# Side-chain changes in a minibinder against a Pediococcus sigma factor

A surface that mixes hydrocarbon, hydroxyl groups and positive charge asks a binder to exclude water in some places and satisfy polar groups in others. The site on this target, a sigma factor from Pediococcus (possibly a single domain of it), is such a surface: its helices display leucine and isoleucine alongside tyrosine, threonine, lysine and arginine.

Target sequence: MKNVKSRMVKRAIHGDQQAFAQLILAQTEYLTRTGYLYLSREVDVQDAISETTLIAFHSISQLQKPELFRTWLTKILIRQCYKRYEEKAYEEYDVTKLAKLPSSLVGATVDEKLDLLGGIKTTE

Starting design, an 88-residue helical minibinder: DDEDETEELEDLFDELEDALEKASKLKLSPENRKELRKLFDQIIDGYDDVIKSSDPEEKEALIEQIREALEQFKSLIEAAEEEEEAAQ

Modelled complex:
């Protein structure tokens, strides 16, 4: 089920853990495809989704409107993707000093989107 | 009426998900991925803005902006699909 029901989101906002789990499971394919827009390795995408789920679980009670759930969840994921993209860029920079830079990774690592967005640097 | 806008937003989101699926099957250039990310960010922000707005005329304008960004998103994917087919 790709679509989100407002009633189930309201239950998750009020602490219903099964409703929350069902909402996340319904979004798994969407989150994965979105993650691959930002990250290239499956492990990085799955790590971003896992952290997104944890953050969402602890913060869903602060969601102001149930209708915002999908975009709210998406924005958390995007922040987690950029966090990992920044970490990977530092790792590849070190490797690049020792070896030739793979041209297919340059666009992902030199994309200054994290600097342009400014607000994705979060420890949450 | 609000139900119609909600259904339209859901339909647009389904189109976005379908486009993401197509993009996931392509070997996208770094430039195309960067532009797709930019358009994706715009679409997500636009969706938020529609939901937060209480002005029907503002909502209609925002939905049109989402539709325009989504068409650009799909156009980039379509061009990439044609490029891959030509290379086969």
């Amino acid at each position: 089920m790709k679509n989100v029901k407002s009633r189930m989101v309201k239950r998750a906002i009020h602490g219903d853990q099964q409703a929350f789990a069902q909402l996340i499971l319904a979004q798994t394919e969407y989150l994965t495809r979105t993650g691959y827009l930002y990250l290239s390795r499956e492990v990085d995408v799955q790590d971003a989704i896992s952290e997104t789920t944890l953050i969402a679980f602890h913060s869903i009670s602060q969601l102001q409107k149930p209708e915002l759930f999908r975009t709210w969840l998406t924005k958390i994921l995007i922040r987690q993707c950029y966090k990992r993209y920044e970490e990977k860029a530092y790792e590849e920079y070190d490797v690049t000093k020792l070896a030739k830079l793979p041209s297919s990774l340059v666009g992902a690592t030199v994309d200054e989107k994290l600097d342009l967005l400014g607000g994705i640097k979060t420890t949450e | 009426d609000d139900e119609d806008e909600t259904e339209e937003l859901e339909d647009l989101f389904d189109e976005l998900e379908d486009a993401l699926e197509k993009a996931s099957k392509l070997k996208l250039s770094p430039e195309n991925r960067k532009e797709l990310r930019k358009l994706f960010d715009q679409i997500i922000d636009g969706y938020d803005d529609v939901i937060k707005s209480s002005d029907p005329e503002e909502k209609e304008a925002l939905i049109e902006q989402i539709r325009e960004a989504l068409e650009q998103f799909k156009s980039l994917i379509e061009a990439a699909e044609e490029e891959e087919e030509a290379a086969q």

All structures and binding outcomes here come from a structure prediction model, and none has been measured experimentally. Each trial modifies the current lead, initially the starting design, and is compared with it.

## Trial 1: Leu36Met

Binder Leu36, in the second helix, rests against target Leu37. With methionine there, predicted affinity is essentially unchanged, and the change is not kept. Met36 touches the same leucine, suggesting that either nonpolar side chain serves.

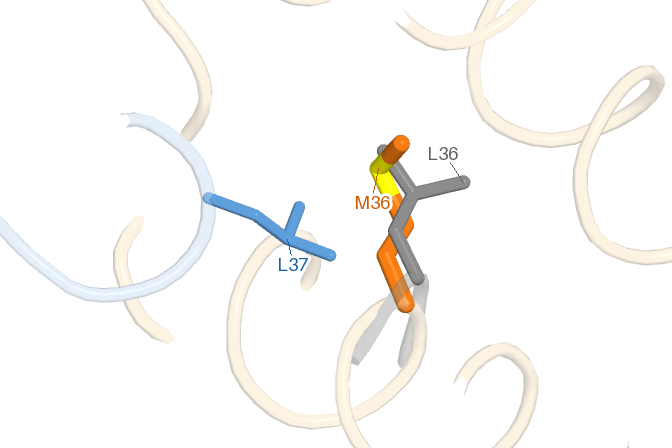
Leu36Met, with the old side chain in gray, the new one in orange and target Leu37 in blue. The close-ups each come from a single predicted structure, whose polar contacts are dashed; the text goes by what most predictions agree on, which may be fewer bonds.

## Trial 2: Phe40Thr

Binder Phe40, a turn further along, lies among target Tyr30, Thr34, Leu37, Tyr38, Thr74 and Ile78. The threonine variant comes out behind in the prediction and is dropped. Thr40 only grazes target Leu37 and Tyr38, so it is probably too small to cover this largely nonpolar patch.

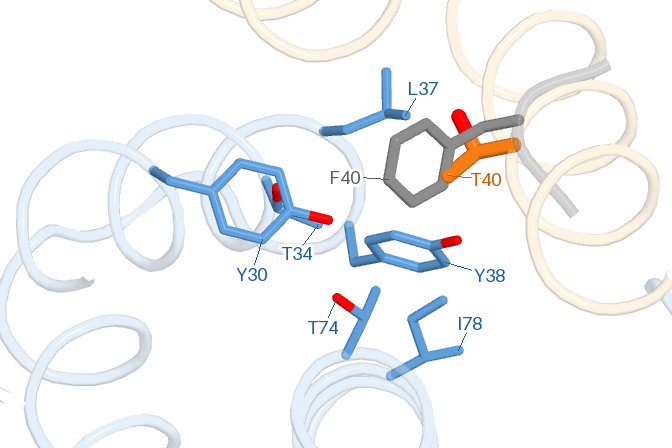
Phe40Thr among target Tyr30, Thr34, Leu37, Tyr38, Thr74 and Ile78.

## Trial 3: Glu21Trp and Pro30Asp

Binder Glu21, in the first helix, forms a salt bridge with target Arg33, while binder Pro30, in the second, has no stable target contact. The pair leaves the prediction about level and is not adopted. Trp21 lies against the arginine without the charge pairing, and Asp30 makes no lasting contact. The salt bridge appears dispensable.

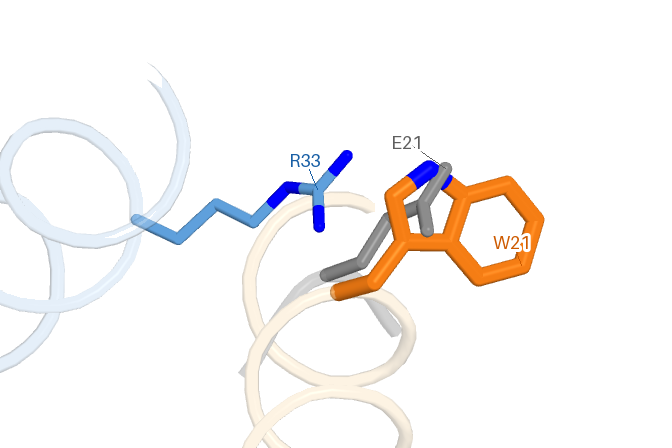
Glu21Trp beside target Arg33.

## Trial 4: Glu17Asp

In the first helix, binder Glu17 touches target Tyr30 and pairs with target Arg70. Shortening it brings neither a predicted gain nor a loss, so the current lead stands. Asp17 keeps the tyrosine contact and pairs with target Arg33 instead, perhaps an even exchange.

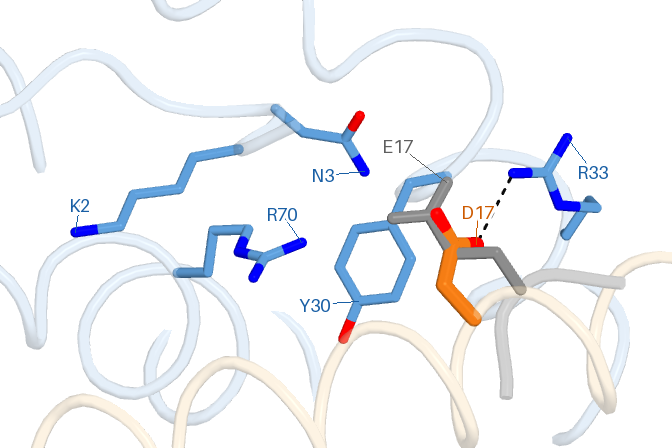
Glu17Asp with target Tyr30, Arg33 and Arg70.

## Trial 5: Phe40Trp

Tryptophan replaces binder Phe40, whose ring spans from target Tyr30 to Ile78. Predicted affinity falls, and phenylalanine stays. Trp40 still meets target Tyr30, Thr34, Leu37 and Tyr38 but loses Thr74 and Ile78. The larger ring apparently cannot sit so as to reach both sides of the patch.

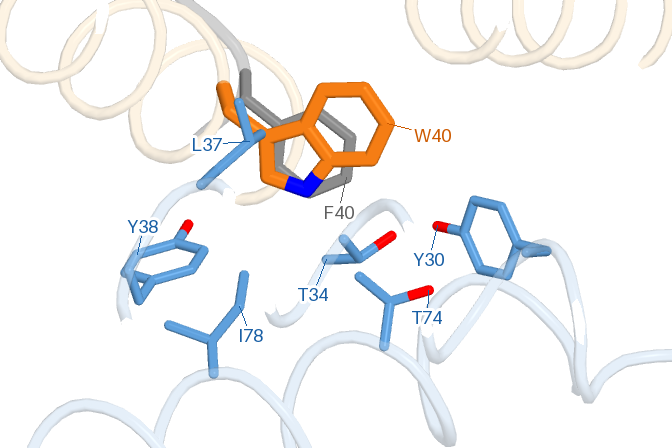
Phe40Trp among target Tyr30, Thr34, Leu37, Tyr38, Thr74 and Ile78.

## Trial 6: Glu17Lys and Leu36Met

This trial reverses the charge of binder Glu17, the partner of target Arg70, and again replaces binder Leu36 beside target Leu37. The variant is expected to bind about as well as the current lead, which is retained. Lys17 still touches target Tyr30 but brings like charge near Arg70, and Met36 keeps the leucine contact. A new salt bridge from binder Glu10 to target Arg70 may offset the repulsion.

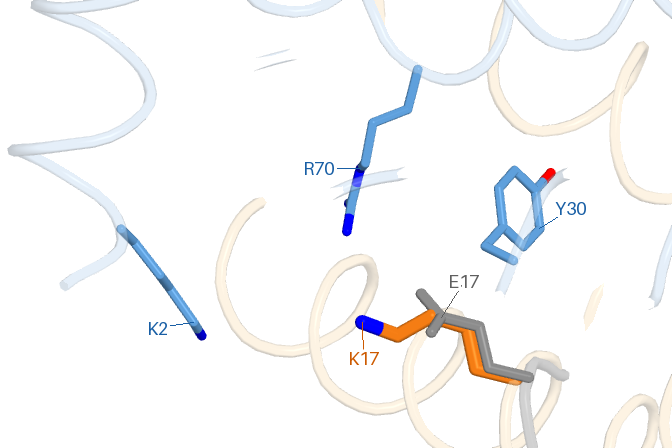
Glu17Lys with target Lys2, Tyr30 and Arg70.

## Trial 7: Ile44Tyr

Binder Ile44, in the second helix, nestles against target Thr71, Thr74 and Lys75. Tyrosine brings a large predicted loss and is rejected. Tyr44 keeps both threonines and hydrogen-bonds to target Tyr30, but loses Lys75. Binder Phe13 also parts from target Tyr30 and Arg70, and binder Ile51 loses its backbone hydrogen bond to target Lys65. The bulky ring likely disturbs the surrounding fit.

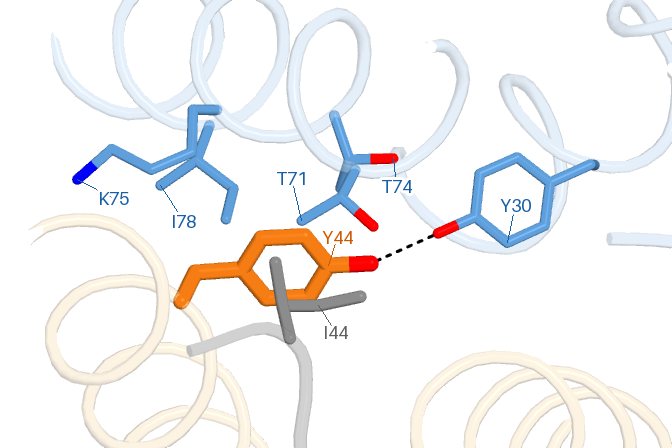
Ile44Tyr with target Tyr30, Thr71, Thr74, Lys75 and Ile78.

## Trial 8: Glu17Ala

Alanine removes most of the side chain with which binder Glu17 reaches target Tyr30 and Arg70. Predicted affinity holds steady, and the change is set aside. Ala17 merely brushes the tyrosine and forms no salt bridge, which suggests that the glutamate contributes little on balance.

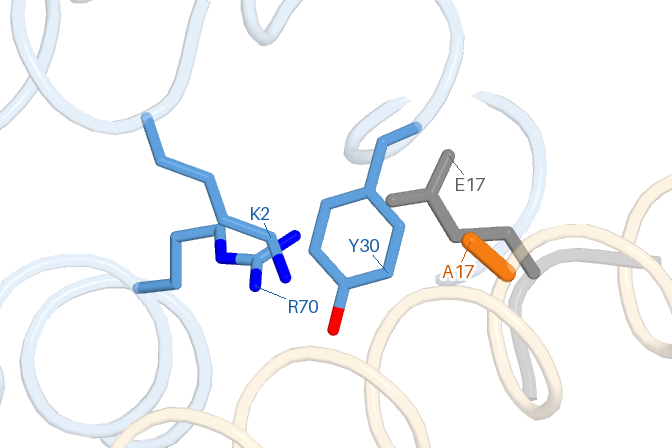
Glu17Ala with target Lys2, Tyr30 and Arg70.

## Trial 9: Asp14Asn

Binder Asp14, in the first helix, makes only glancing contact with target Asn3. Its neutral counterpart comes out level in the prediction and is not carried forward. Asn14 has no persistent target contact, consistent with a peripheral position where charge matters little.

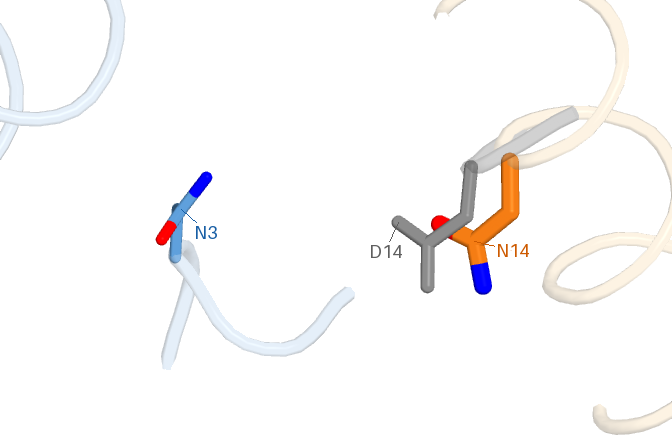
Asp14Asn near target Asn3.

## Trial 10: Arg37Ile

Binder Arg37, in the second helix, lies across target Leu37 and Tyr38 and hydrogen-bonds to that leucine's backbone. With isoleucine, predicted affinity rises, and this variant becomes the current lead.

Ile37 contacts both residues, while binder Arg33, already bonded to the backbone of target Tyr36, takes over the bond to Leu37. The backbone bond from binder Ile51 to target Lys65 is lost. A compact hydrocarbon plausibly covers this patch without the cost of stripping water from a charged group.

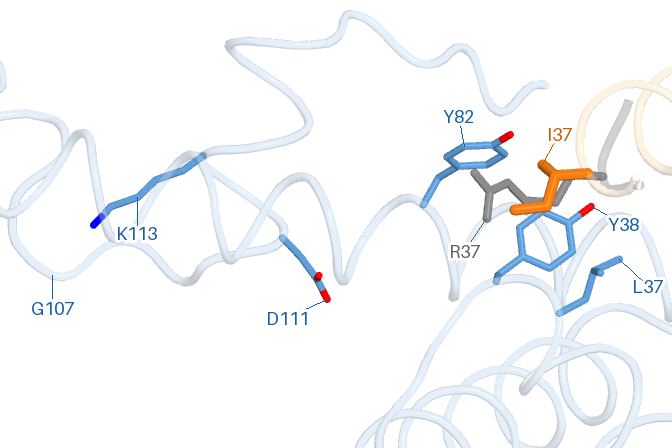
Arg37Ile with target Leu37, Tyr38 and Tyr82.

## Trial 11: Asp18Ser and Ser24Thr

Both positions are in the binder's first helix, where Asp18 pairs with target Lys2 and Ser24 touches target Arg33. The variant is expected to be a weaker binder and is discarded. Ser18 loses steady contact with the target, whereas Thr24 stays against the arginine. The missing salt bridge is a plausible cause, but the added bulk of threonine cannot be excluded.

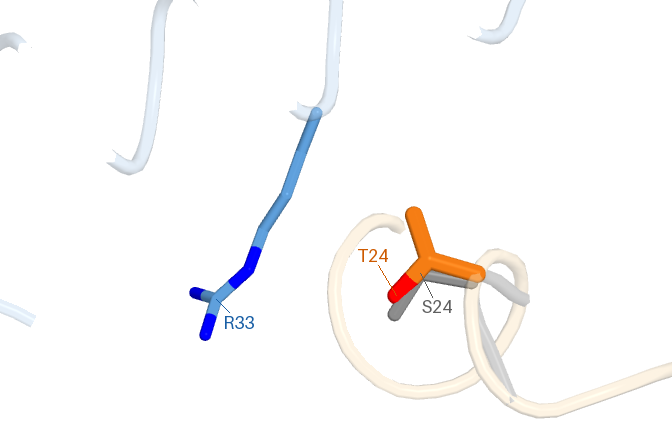
Ser24Thr beside target Arg33, with the old binder superimposed on the new pose.

## Trial 12: Glu10Gln and Arg33Glu

Binder Glu10, in the first helix, hydrogen-bonds through its backbone to target Arg70. Binder Arg33, in the second, bonds to the backbone of target Tyr36 and Leu37. Changing both puts the design far behind in the prediction, and neither change is kept.

Gln10 preserves its backbone bond, but Glu33 disengages. Glutamate cannot donate hydrogen bonds to backbone carbonyls as arginine does, making position 33 the likelier cause, though it is not tested alone.

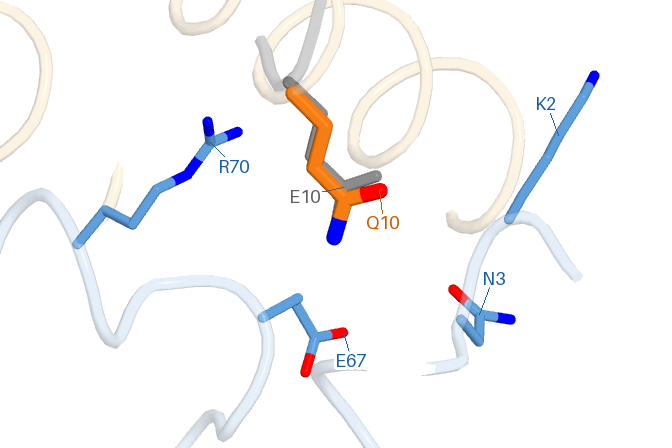
Glu10Gln with target Lys2, Asn3, Glu67 and Arg70.

## Trial 13: Phe40Tyr

In the current lead, binder Phe40 contacts target Thr34, Leu37, Tyr38, Thr74 and Ile78. When the ring gains a hydroxyl, predicted affinity falls sharply, so phenylalanine remains. Tyr40 keeps all these neighbors and adds hydrogen bonds to target Tyr30 and Thr34, so the contacts do not explain the loss. Burying the hydroxyl may cost more than those bonds repay.

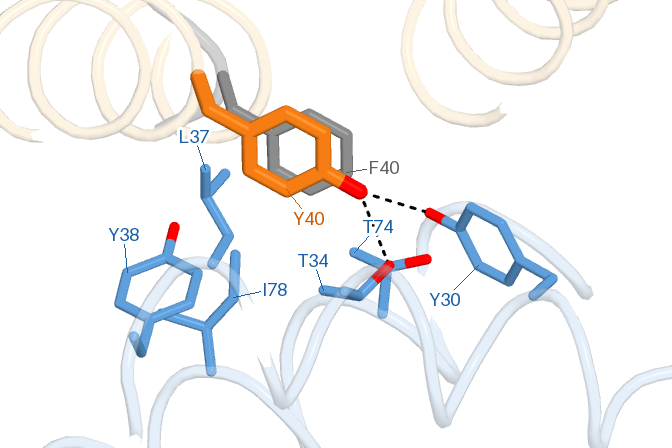
Phe40Tyr among target Tyr30, Thr34, Leu37, Tyr38, Thr74 and Ile78.

## Trial 14: Thr6Tyr and Arg33Asp

Binder Thr6, early in the first helix, touches target Glu67, and binder Arg33 holds the backbone of target Tyr36 and Leu37. Replacing them gives a large predicted loss, and the current lead stands. Neither Tyr6 nor Asp33 keeps a stable contact, and binder Lys52 now sits near the like charge of target Lys75. The parallel with trial 12 points toward the arginine's replacement, although a second change again confounds the result.

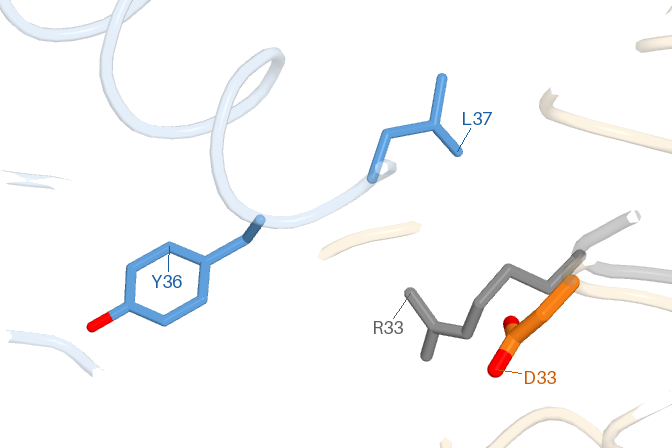
Arg33Asp with target Tyr36 and Leu37.

## Trial 15: Asp48Glu

Binder Asp48, in the second helix, lies against target Lys75 and forms a salt bridge with it. Lengthening the acid makes no appreciable difference to predicted affinity, and aspartate is retained. Glu48 makes the same contacts, presumably because the flexible lysine accommodates either length.

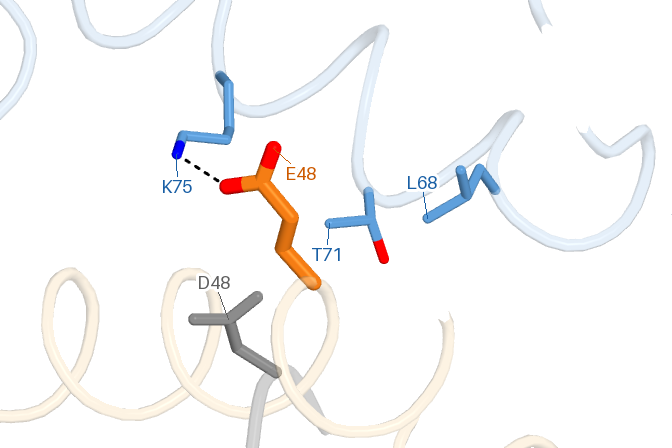
Asp48Glu with target Leu68, Thr71 and Lys75.

## Trial 16: Glu10Ala

Binder Glu10, whose backbone bonds to target Arg70, is trimmed to alanine. The prediction is roughly a tie, leaving the current lead in place. Ala10 keeps the bond, which needs no particular side chain. This tolerance further suggests that the loss in trial 12 arises at binder position 33.

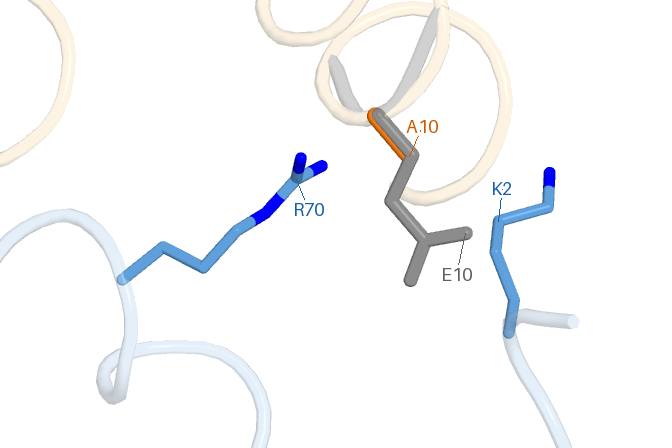
Glu10Ala with target Lys2 and Arg70, with the old binder superimposed on the new pose.

## Trial 17: Glu17Tyr and Ile37Phe

Aromatic rings replace binder Glu17, which contacts target Tyr30 and Arg70, and binder Ile37, which covers target Leu37 and Tyr38. The result is expected to be a much weaker binder and is not kept.

Tyr17 loses the salt bridge but touches target Glu29, Tyr30 and Arg33, and Phe37 additionally reaches target Tyr82. Meanwhile, binder Leu20, Asp41 and Ile44 lose their packing against target Thr34, Tyr82 and Ile78, respectively. The added bulk may shift the helices, but neither ring can be singled out.

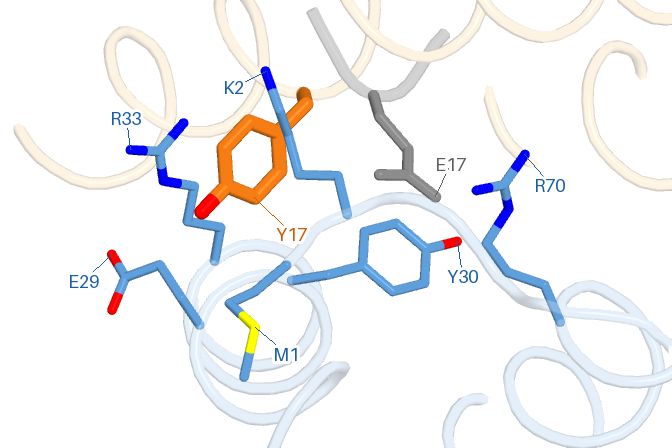
Glu17Tyr with target Glu29, Tyr30, Arg33 and Arg70.

## Trial 18: Glu21Gln

Glutamine removes the charge by which binder Glu21 pairs with target Arg33. Predicted affinity stays about where it was, and glutamate remains. Gln21 still lies along the arginine, so, as in trial 3, the salt bridge seems to add little, perhaps because water competes for both charges.

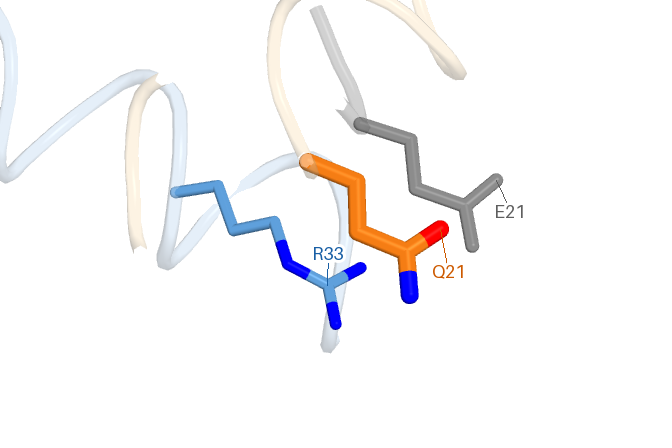
Glu21Gln beside target Arg33.

## Trial 19: Glu17Asp and Asp41Glu

Binder Glu17 contacts target Tyr30 and Arg70, while binder Asp41, in the second helix, hydrogen-bonds to target Tyr38 and Tyr82. With the two acids exchanged, the design comes out ahead in the prediction and becomes the current lead.

Asp17 again switches its salt bridge to target Arg33. Glu41 keeps both tyrosine bonds and reaches target Ile78. Binder Ile44 trades target Ile78 for Thr71, binder Asp48 bonds to that threonine, and binder Ile51 regains its bond to target Lys65, although binder Leu20 loses some packing. Since Glu17Asp alone is neutral in trial 4, the longer reach of Glu41 is the likelier explanation. That trial uses an earlier lead, however, and the changes may act together.

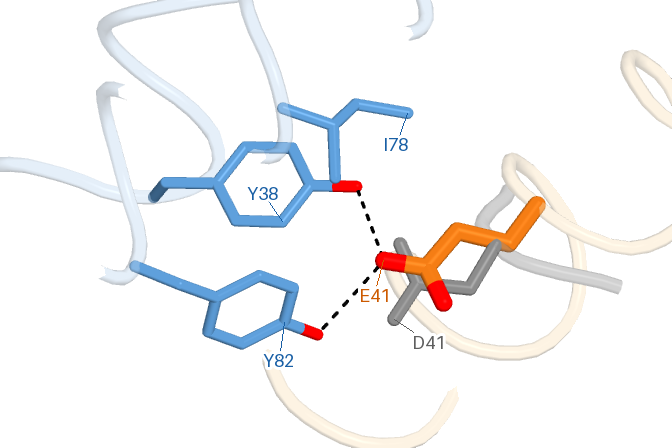
Asp41Glu with target Tyr38, Ile78 and Tyr82.

## The final design and what the target favors

The best design overall carries Glu17Asp, Arg37Ile and Asp41Glu. It is expected to be a stronger binder than the starting design, and its interface is modelled with confidence.

Final sequence: DDEDETEELEDLFDELDDALEKASKLKLSPENRKELIKLFEQIIDGYDDVIKSSDPEEKEALIEQIREALEQFKSLIEAAEEEEEAAQ

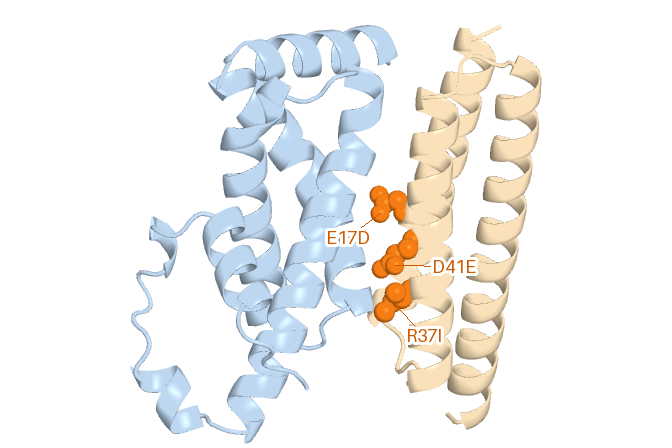
The final complex, with the target in pale blue, the binder in pale orange and side chains that differ from the start as orange spheres.

The predictions favor an interface carried by closely fitted nonpolar side chains on the binder's second helix. Binder position 40 prefers phenylalanine to threonine, tryptophan or tyrosine against the target's Leu37, Tyr38 and Ile78 patch. Isoleucine is favored over arginine at binder position 37 and over tyrosine at 44, while 36 accepts leucine or methionine.

Around this core, the favored design uses binder Arg33 to bond to the target backbone, Glu41 to engage target Tyr38 and Tyr82, and acids at 45 and 48 to meet target Lys75. The evidence for binder positions 33 and 41 comes from paired changes, and 45 is untested. On the binder's first helix, Phe13 and Leu20, also untested, cover target Tyr30, while the charges at 10, 14, 17 and 21 appear individually dispensable.

The predictions argue against an acid at binder position 33, the Asp18Ser and Ser24Thr pair, and aromatic rings placed together at 17 and 37. They also strongly disfavor tyrosine at binder position 40 or 44, where new hydrogen bonds accompany large predicted losses.